# Shaping a nanobody against a bacterial DNA-deoxyinosine glycosylase

The target is a bacterial DNA-deoxyinosine glycosylase, a DNA repair enzyme, or possibly one domain of it. The site covers its C-terminal helix, the tail that follows, a neighbouring strand and the edges of two other helices.

Target sequence: MSRTGPCRGRRSTGSGSPRKDRPGHAAGKSEGFPWVATADAQVLVLGSMPGQASLVATEYYAHPRNVFWEIMGALFGVGREIDYVERLRRLSEAGIALWDVAHRCHRPGSLDAAIDRTSVEPNDFAALFRAAPQLHTVCFNGGTARDLYRRLVLPTDPAEGRVLAYHLLPSTSPAHAALDFSTKLIRWRVVQAALEGAPGDP

Starting nanobody (VHH) sequence: QLQLVESGGGLVQAGGSLRLSCTASGSYLVWGWFRQGPGKEREFVASISRSGRHIYYVDSVKGRFTISRDNAKNTLYLQMNSLKSEDTAVYYCAAATSEDGEVLVHWGKGTRVTVSS

Every structure and every effect on binding described here comes from computation, with no experiment behind it. Residues are numbered sequentially along each chain, not by an antibody scheme. Each candidate adds one mutation to the template, the best design so far, and is compared with it.

## CDR1 and the target's C-terminal helix

What does L29F do to a CDR1 leucine that rests against target V190 and P199? The candidate underperforms the template in silico, so L29 stays. No reliable binding pose emerges, which leaves the new contacts unknown. A rigid aromatic ring may fit poorly in the space that leucine occupies.

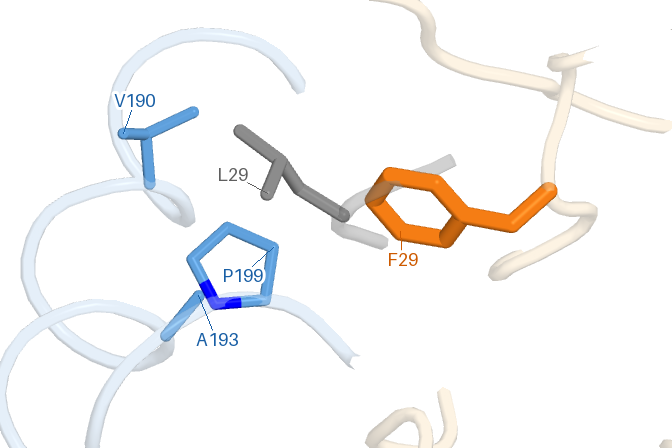
L29F is laid onto the template's pose near target V190, A193 and P199, with the old side chain gray, the new one orange and target residues blue. Throughout, dashed lines are the polar contacts of just the one model drawn; the text counts only contacts that most of the models share.

Next door, binder V30 lies against target R189, so how does V30L fare? It underperforms in silico and is set aside. This complex cannot be modelled with confidence either. Leucine is longer than valine and branches farther from the backbone, so shape may matter here as well as hydrophobicity.

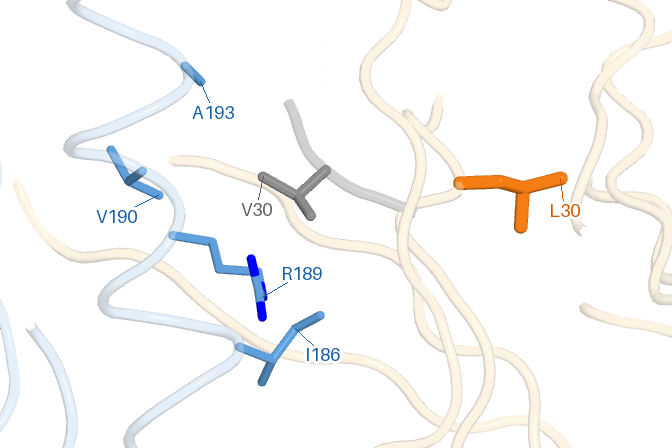
V30L is superimposed on the template's pose beside target I186, R189, V190 and A193.

## CDR3 along the target's strand

Binder G101 makes a backbone-to-backbone hydrogen bond with target L168. What follows when G101H gives it a side chain? In silico the candidate underperforms, and glycine is kept. Without a trustworthy pose the reason is uncertain, but glycine adopts backbone angles that other residues resist, and the loop may need that freedom to meet the strand.

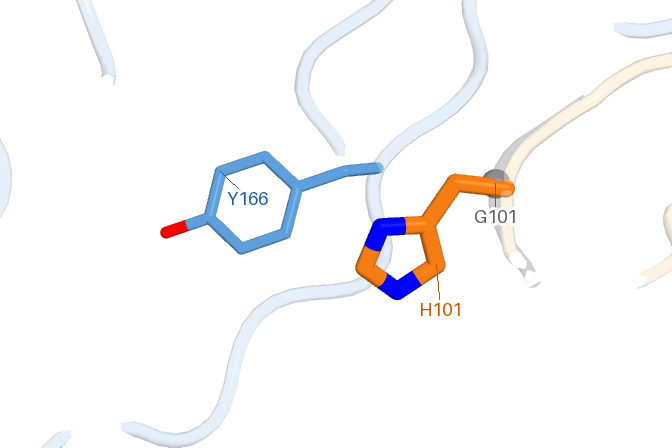
G101H is shown with target Y166.

## CDR2 where the helix meets the tail

How does S51R affect CDR2, where the serine hydrogen-bonds to target E196? This candidate outperforms the template in silico and takes its place. Binder R51 lies against target E196, keeps hydrogen bonds to it through backbone atoms, and reaches the tail, forming a salt bridge with target D201 and a hydrogen bond to the backbone of target P202. Elsewhere, binder Y56 gains contact with target A74, while binder H54 loses its hydrogen bond to target E196. A long, positive side chain probably suits this acidic stretch, much of which is beyond serine's reach.

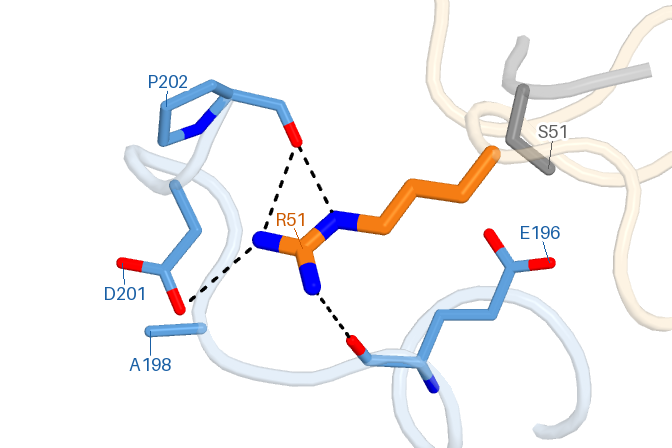
S51R is shown among target E196, A198, D201 and P202.

Binder H54 now leans on target Q192 and E196. What comes of H54F? The mutant outperforms in silico, and the template becomes S51R/H54F. Phenylalanine keeps both contacts and adds target F76 and L195, although binder R50 loses a hydrogen bond to the backbone of target D201. With histidine's own hydrogen bond already gone, a nonpolar ring plausibly makes better use of these hydrophobic neighbours.

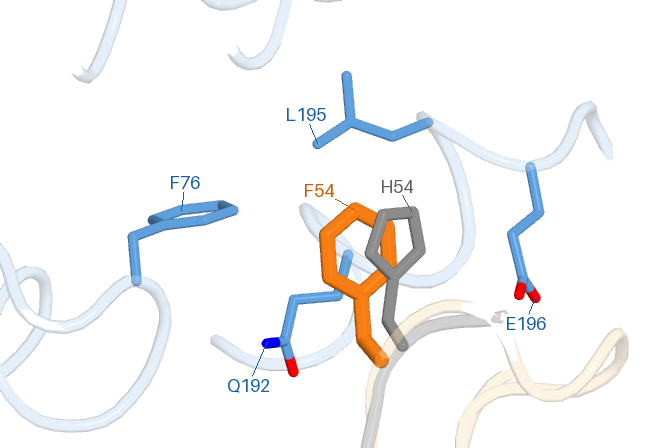
H54F appears with target F76, Q192, L195 and E196.

Does R50W change anything, given that the arginine holds target E196 through a backbone hydrogen bond? The candidate performs about level with the template in silico and is not adopted. Tryptophan preserves the bond and settles against target A198 and P199. The extra contact brings no clear gain, perhaps because a loop near the chain's end offers little firm surface.

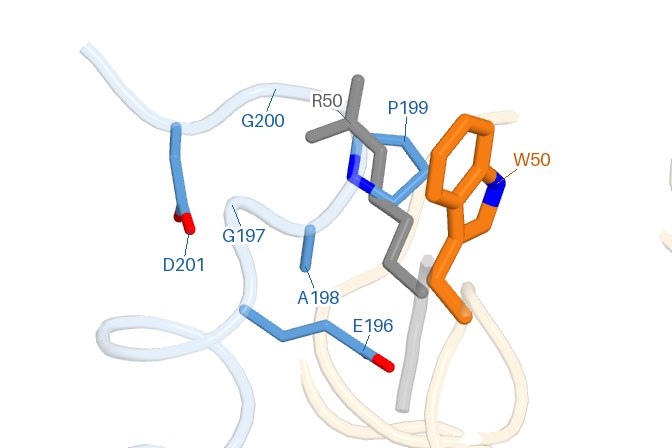
R50W is shown alongside the target stretch from E196 to D201.

Binder G52 also hydrogen-bonds to target E196 through its backbone, so what is the effect of G52W? The result in silico is essentially a tie, and G52 remains. Tryptophan only grazes target E196. Binder Y56 gains hydrogen bonds to target Q192 and the backbone of target L75, and packs against Q192, but leaves target A74. Binder S47 and F54 lose contact with target R189 and F76, respectively. These gains and losses may roughly cancel.

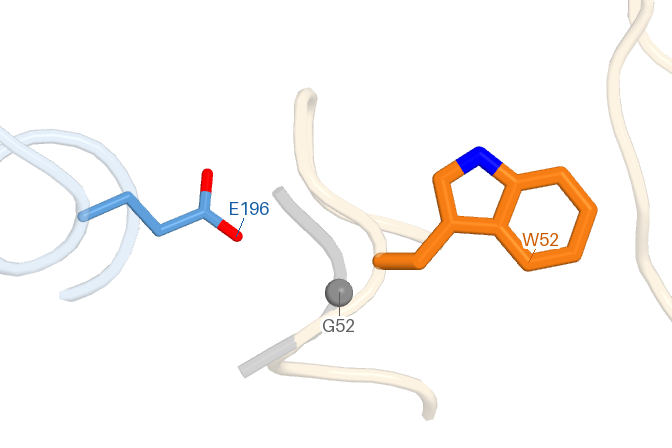
G52W is drawn next to target E196.

## The base of CDR3

What happens with A96V, early in CDR3, where alanine only brushes target I186 and V190? It outperforms the template in silico by a wide margin and is carried forward, giving S51R/H54F/A96V. Valine sits against target I186, and binder S98 and V103 both gain packing against target H167. Binder V30, S47 and F54 lose contact with target V190, R189 and F76, respectively. The likely explanation is that valine fills a hydrophobic gap over the helix and helps seat the rest of CDR3 on the strand.

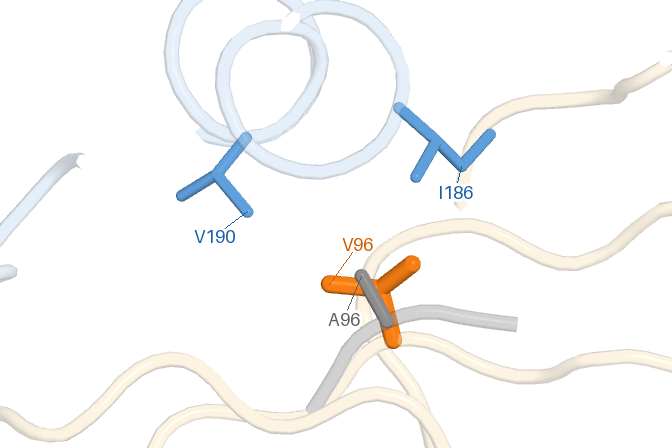
A96V is shown facing target I186 and V190.

## CDR2 around target E196

How does R50W behave on this template, where the arginine's backbone still bonds to target E196? This time it underperforms in silico, so R50 is retained. Tryptophan keeps the backbone bond and touches target P199, and binder Y56 gains contact with target A74, but binder R51 loses its hydrogen bond to the backbone of target P202. The bulky ring may disturb its neighbour's hold on the tail. That loss is absent from the earlier R50W candidate, which suggests that the cost of a mutation depends on its background.

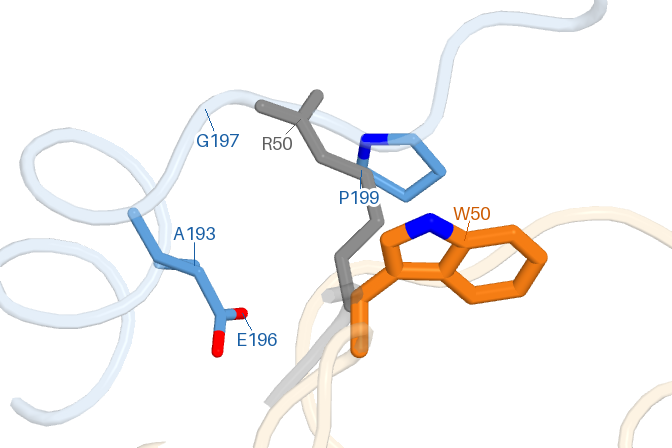
R50W appears with target A193, E196, G197 and P199.

Binder S49 donates a hydrogen bond to target E196. Where does S49G leave the design? It underperforms heavily in silico, and serine stays. Glycine makes only marginal contact with target E196, and binder G52 loses its backbone hydrogen bond to that residue, though binder F54 gains one. The serine hydroxyl probably both grips the glutamate and organizes the loop around it, while glycine leaves the loop more flexible.

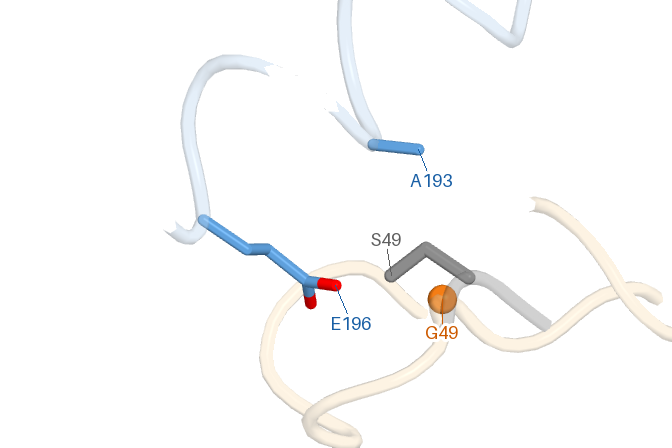
S49G is shown near target A193 and E196.

## The borders of CDR1 and CDR2

What about W31M, at a binder position with no consistent target contact? The candidate roughly matches the template in silico and is not taken up. Methionine makes no lasting contact either, which fits a position that contributes little directly to the interface. The result does not establish whether the nanobody would fold equally well.

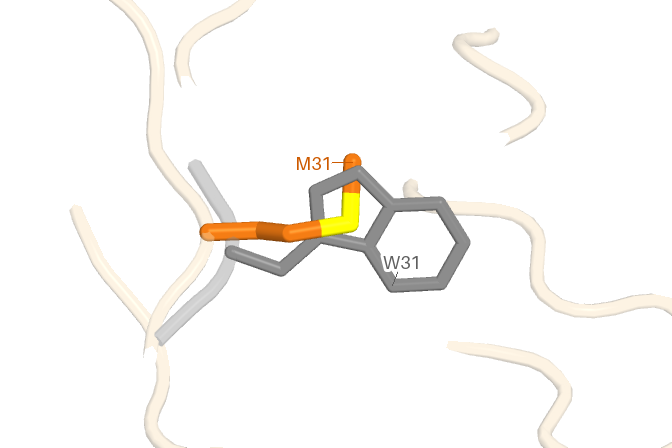
W31M is shown with no target residue close enough to be drawn.

At the start of CDR2, binder S47 scarcely reaches target I186 and R189, so what does S47N bring? Performance in silico is about unchanged, and the template keeps serine. Asparagine hydrogen-bonds to target R189, while binder V30, F44 and F54 pick up contacts with target V190, R189 and F76, respectively. These added contacts do not explain the tie. One possibility is that stripping water from the polar groups costs as much as the new interactions return.

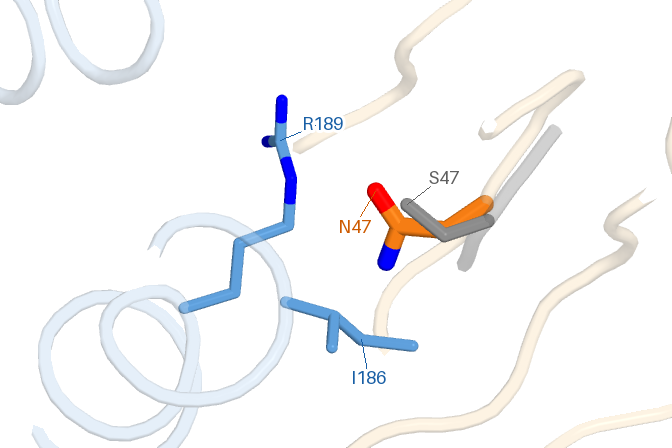
S47N is drawn with target I186 and R189.

## CDR3 and CDR1 on the helix face

Binder V105, late in CDR3, rests on target R187. How does V105P compare? The candidate underperforms sharply in silico and is dropped. Proline still touches target R187, so the contacts alone do not account for the fall. Proline restricts the backbone and lacks an amide hydrogen, either of which could strain the loop.

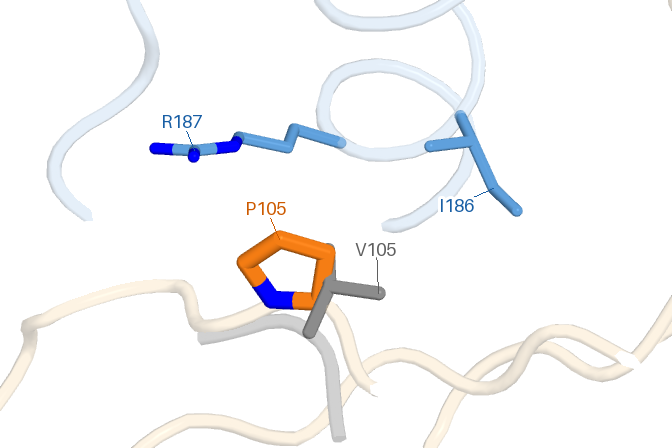
V105P is shown beside target I186 and R187.

And if V105W puts a large aromatic ring in place of that same valine against target R187? In silico it too underperforms by a large margin, leaving V105 in the template. Tryptophan contacts target I186 instead, and binder V103 also loses target R187, as though the ring pushes the loop out of position. Together, the two substitutions suggest a need for a compact side chain on an ordinary backbone.

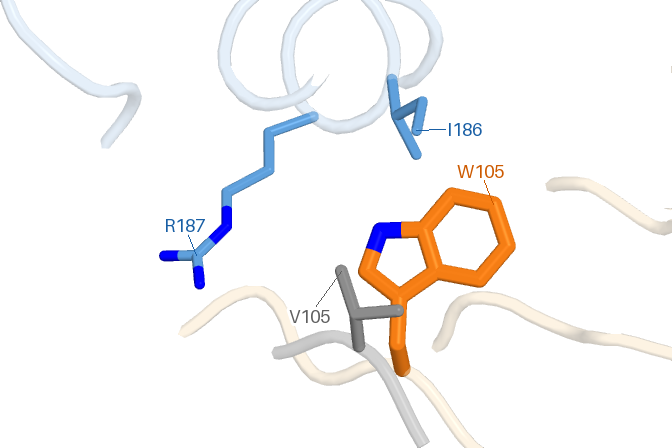
V105W is shown beside target I186 and R187.

What does V30L do in the S51R/H54F/A96V background, where the valine still lies against target R189? It greatly underperforms the template in silico, and valine is kept. Leucine touches both target R189 and V190, so lost contact is not the explanation. Since this mutation does poorly on both templates, its longer side chain may crowd the helix or distort CDR1.

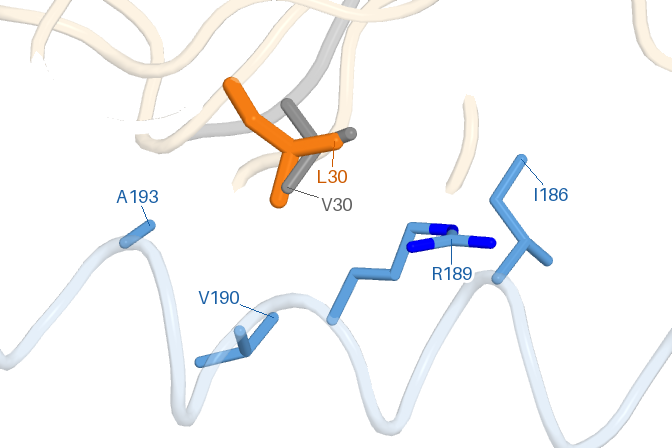
V30L appears with target I186, R189, V190 and A193.

## The interface as a whole

The best design overall is S51R/H54F/A96V, which far outperforms the starting nanobody in silico and has a confidently predicted interface.

Final nanobody sequence: QLQLVESGGGLVQAGGSLRLSCTASGSYLVWGWFRQGPGKEREFVASISRRGRFIYYVDSVKGRFTISRDNAKNTLYLQMNSLKSEDTAVYYCAAVTSEDGEVLVHWGKGTRVTVSS

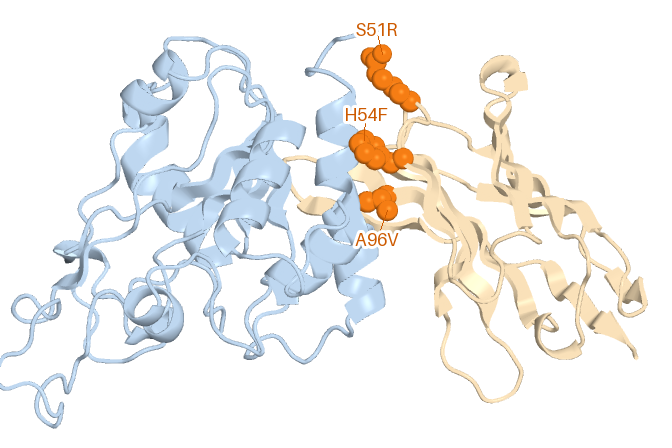
The whole final complex shows the target in pale blue and the binder in pale orange, with the side chains that differ from the start as orange spheres.

On the helix face formed by target I186, R187, R189 and V190, the predictions favor closely sized aliphatic side chains: leucine at binder position 29 and valine at 30, 96 and 105. Binder F34 and F44 add framework packing against target I186, although no candidate varies them.

At the end of the helix, they favor a CDR2 that surrounds target E196 with hydrogen bonds, from the hydroxyl of binder S49 and the backbone of positions 50 to 53. Arginine at binder position 51 reaches the acidic tail, where its contacts with target D201 and P202 are hydrogen bonds to their backbones in the final model. Phenylalanine at binder position 54 covers target Q192 and E196.

Along the strand, the predictions favor keeping binder G101 paired with the backbone of target L168. Around it, binder S98 hydrogen-bonds to target H167, binder E102 forms a salt bridge with target R146, and binder V103 spans strand and helix, all modelled roles that no mutation here tests.

The predictions argue against removing the hydroxyl at binder position 49, against proline or tryptophan at 105, and against the larger residues tried at 29, 30 and 101. Tryptophan at binder position 50 or 52 is neutral at best. Extra contact alone does not reliably improve predicted binding, which appears to depend on side chains that fit while leaving the loops' existing hold intact.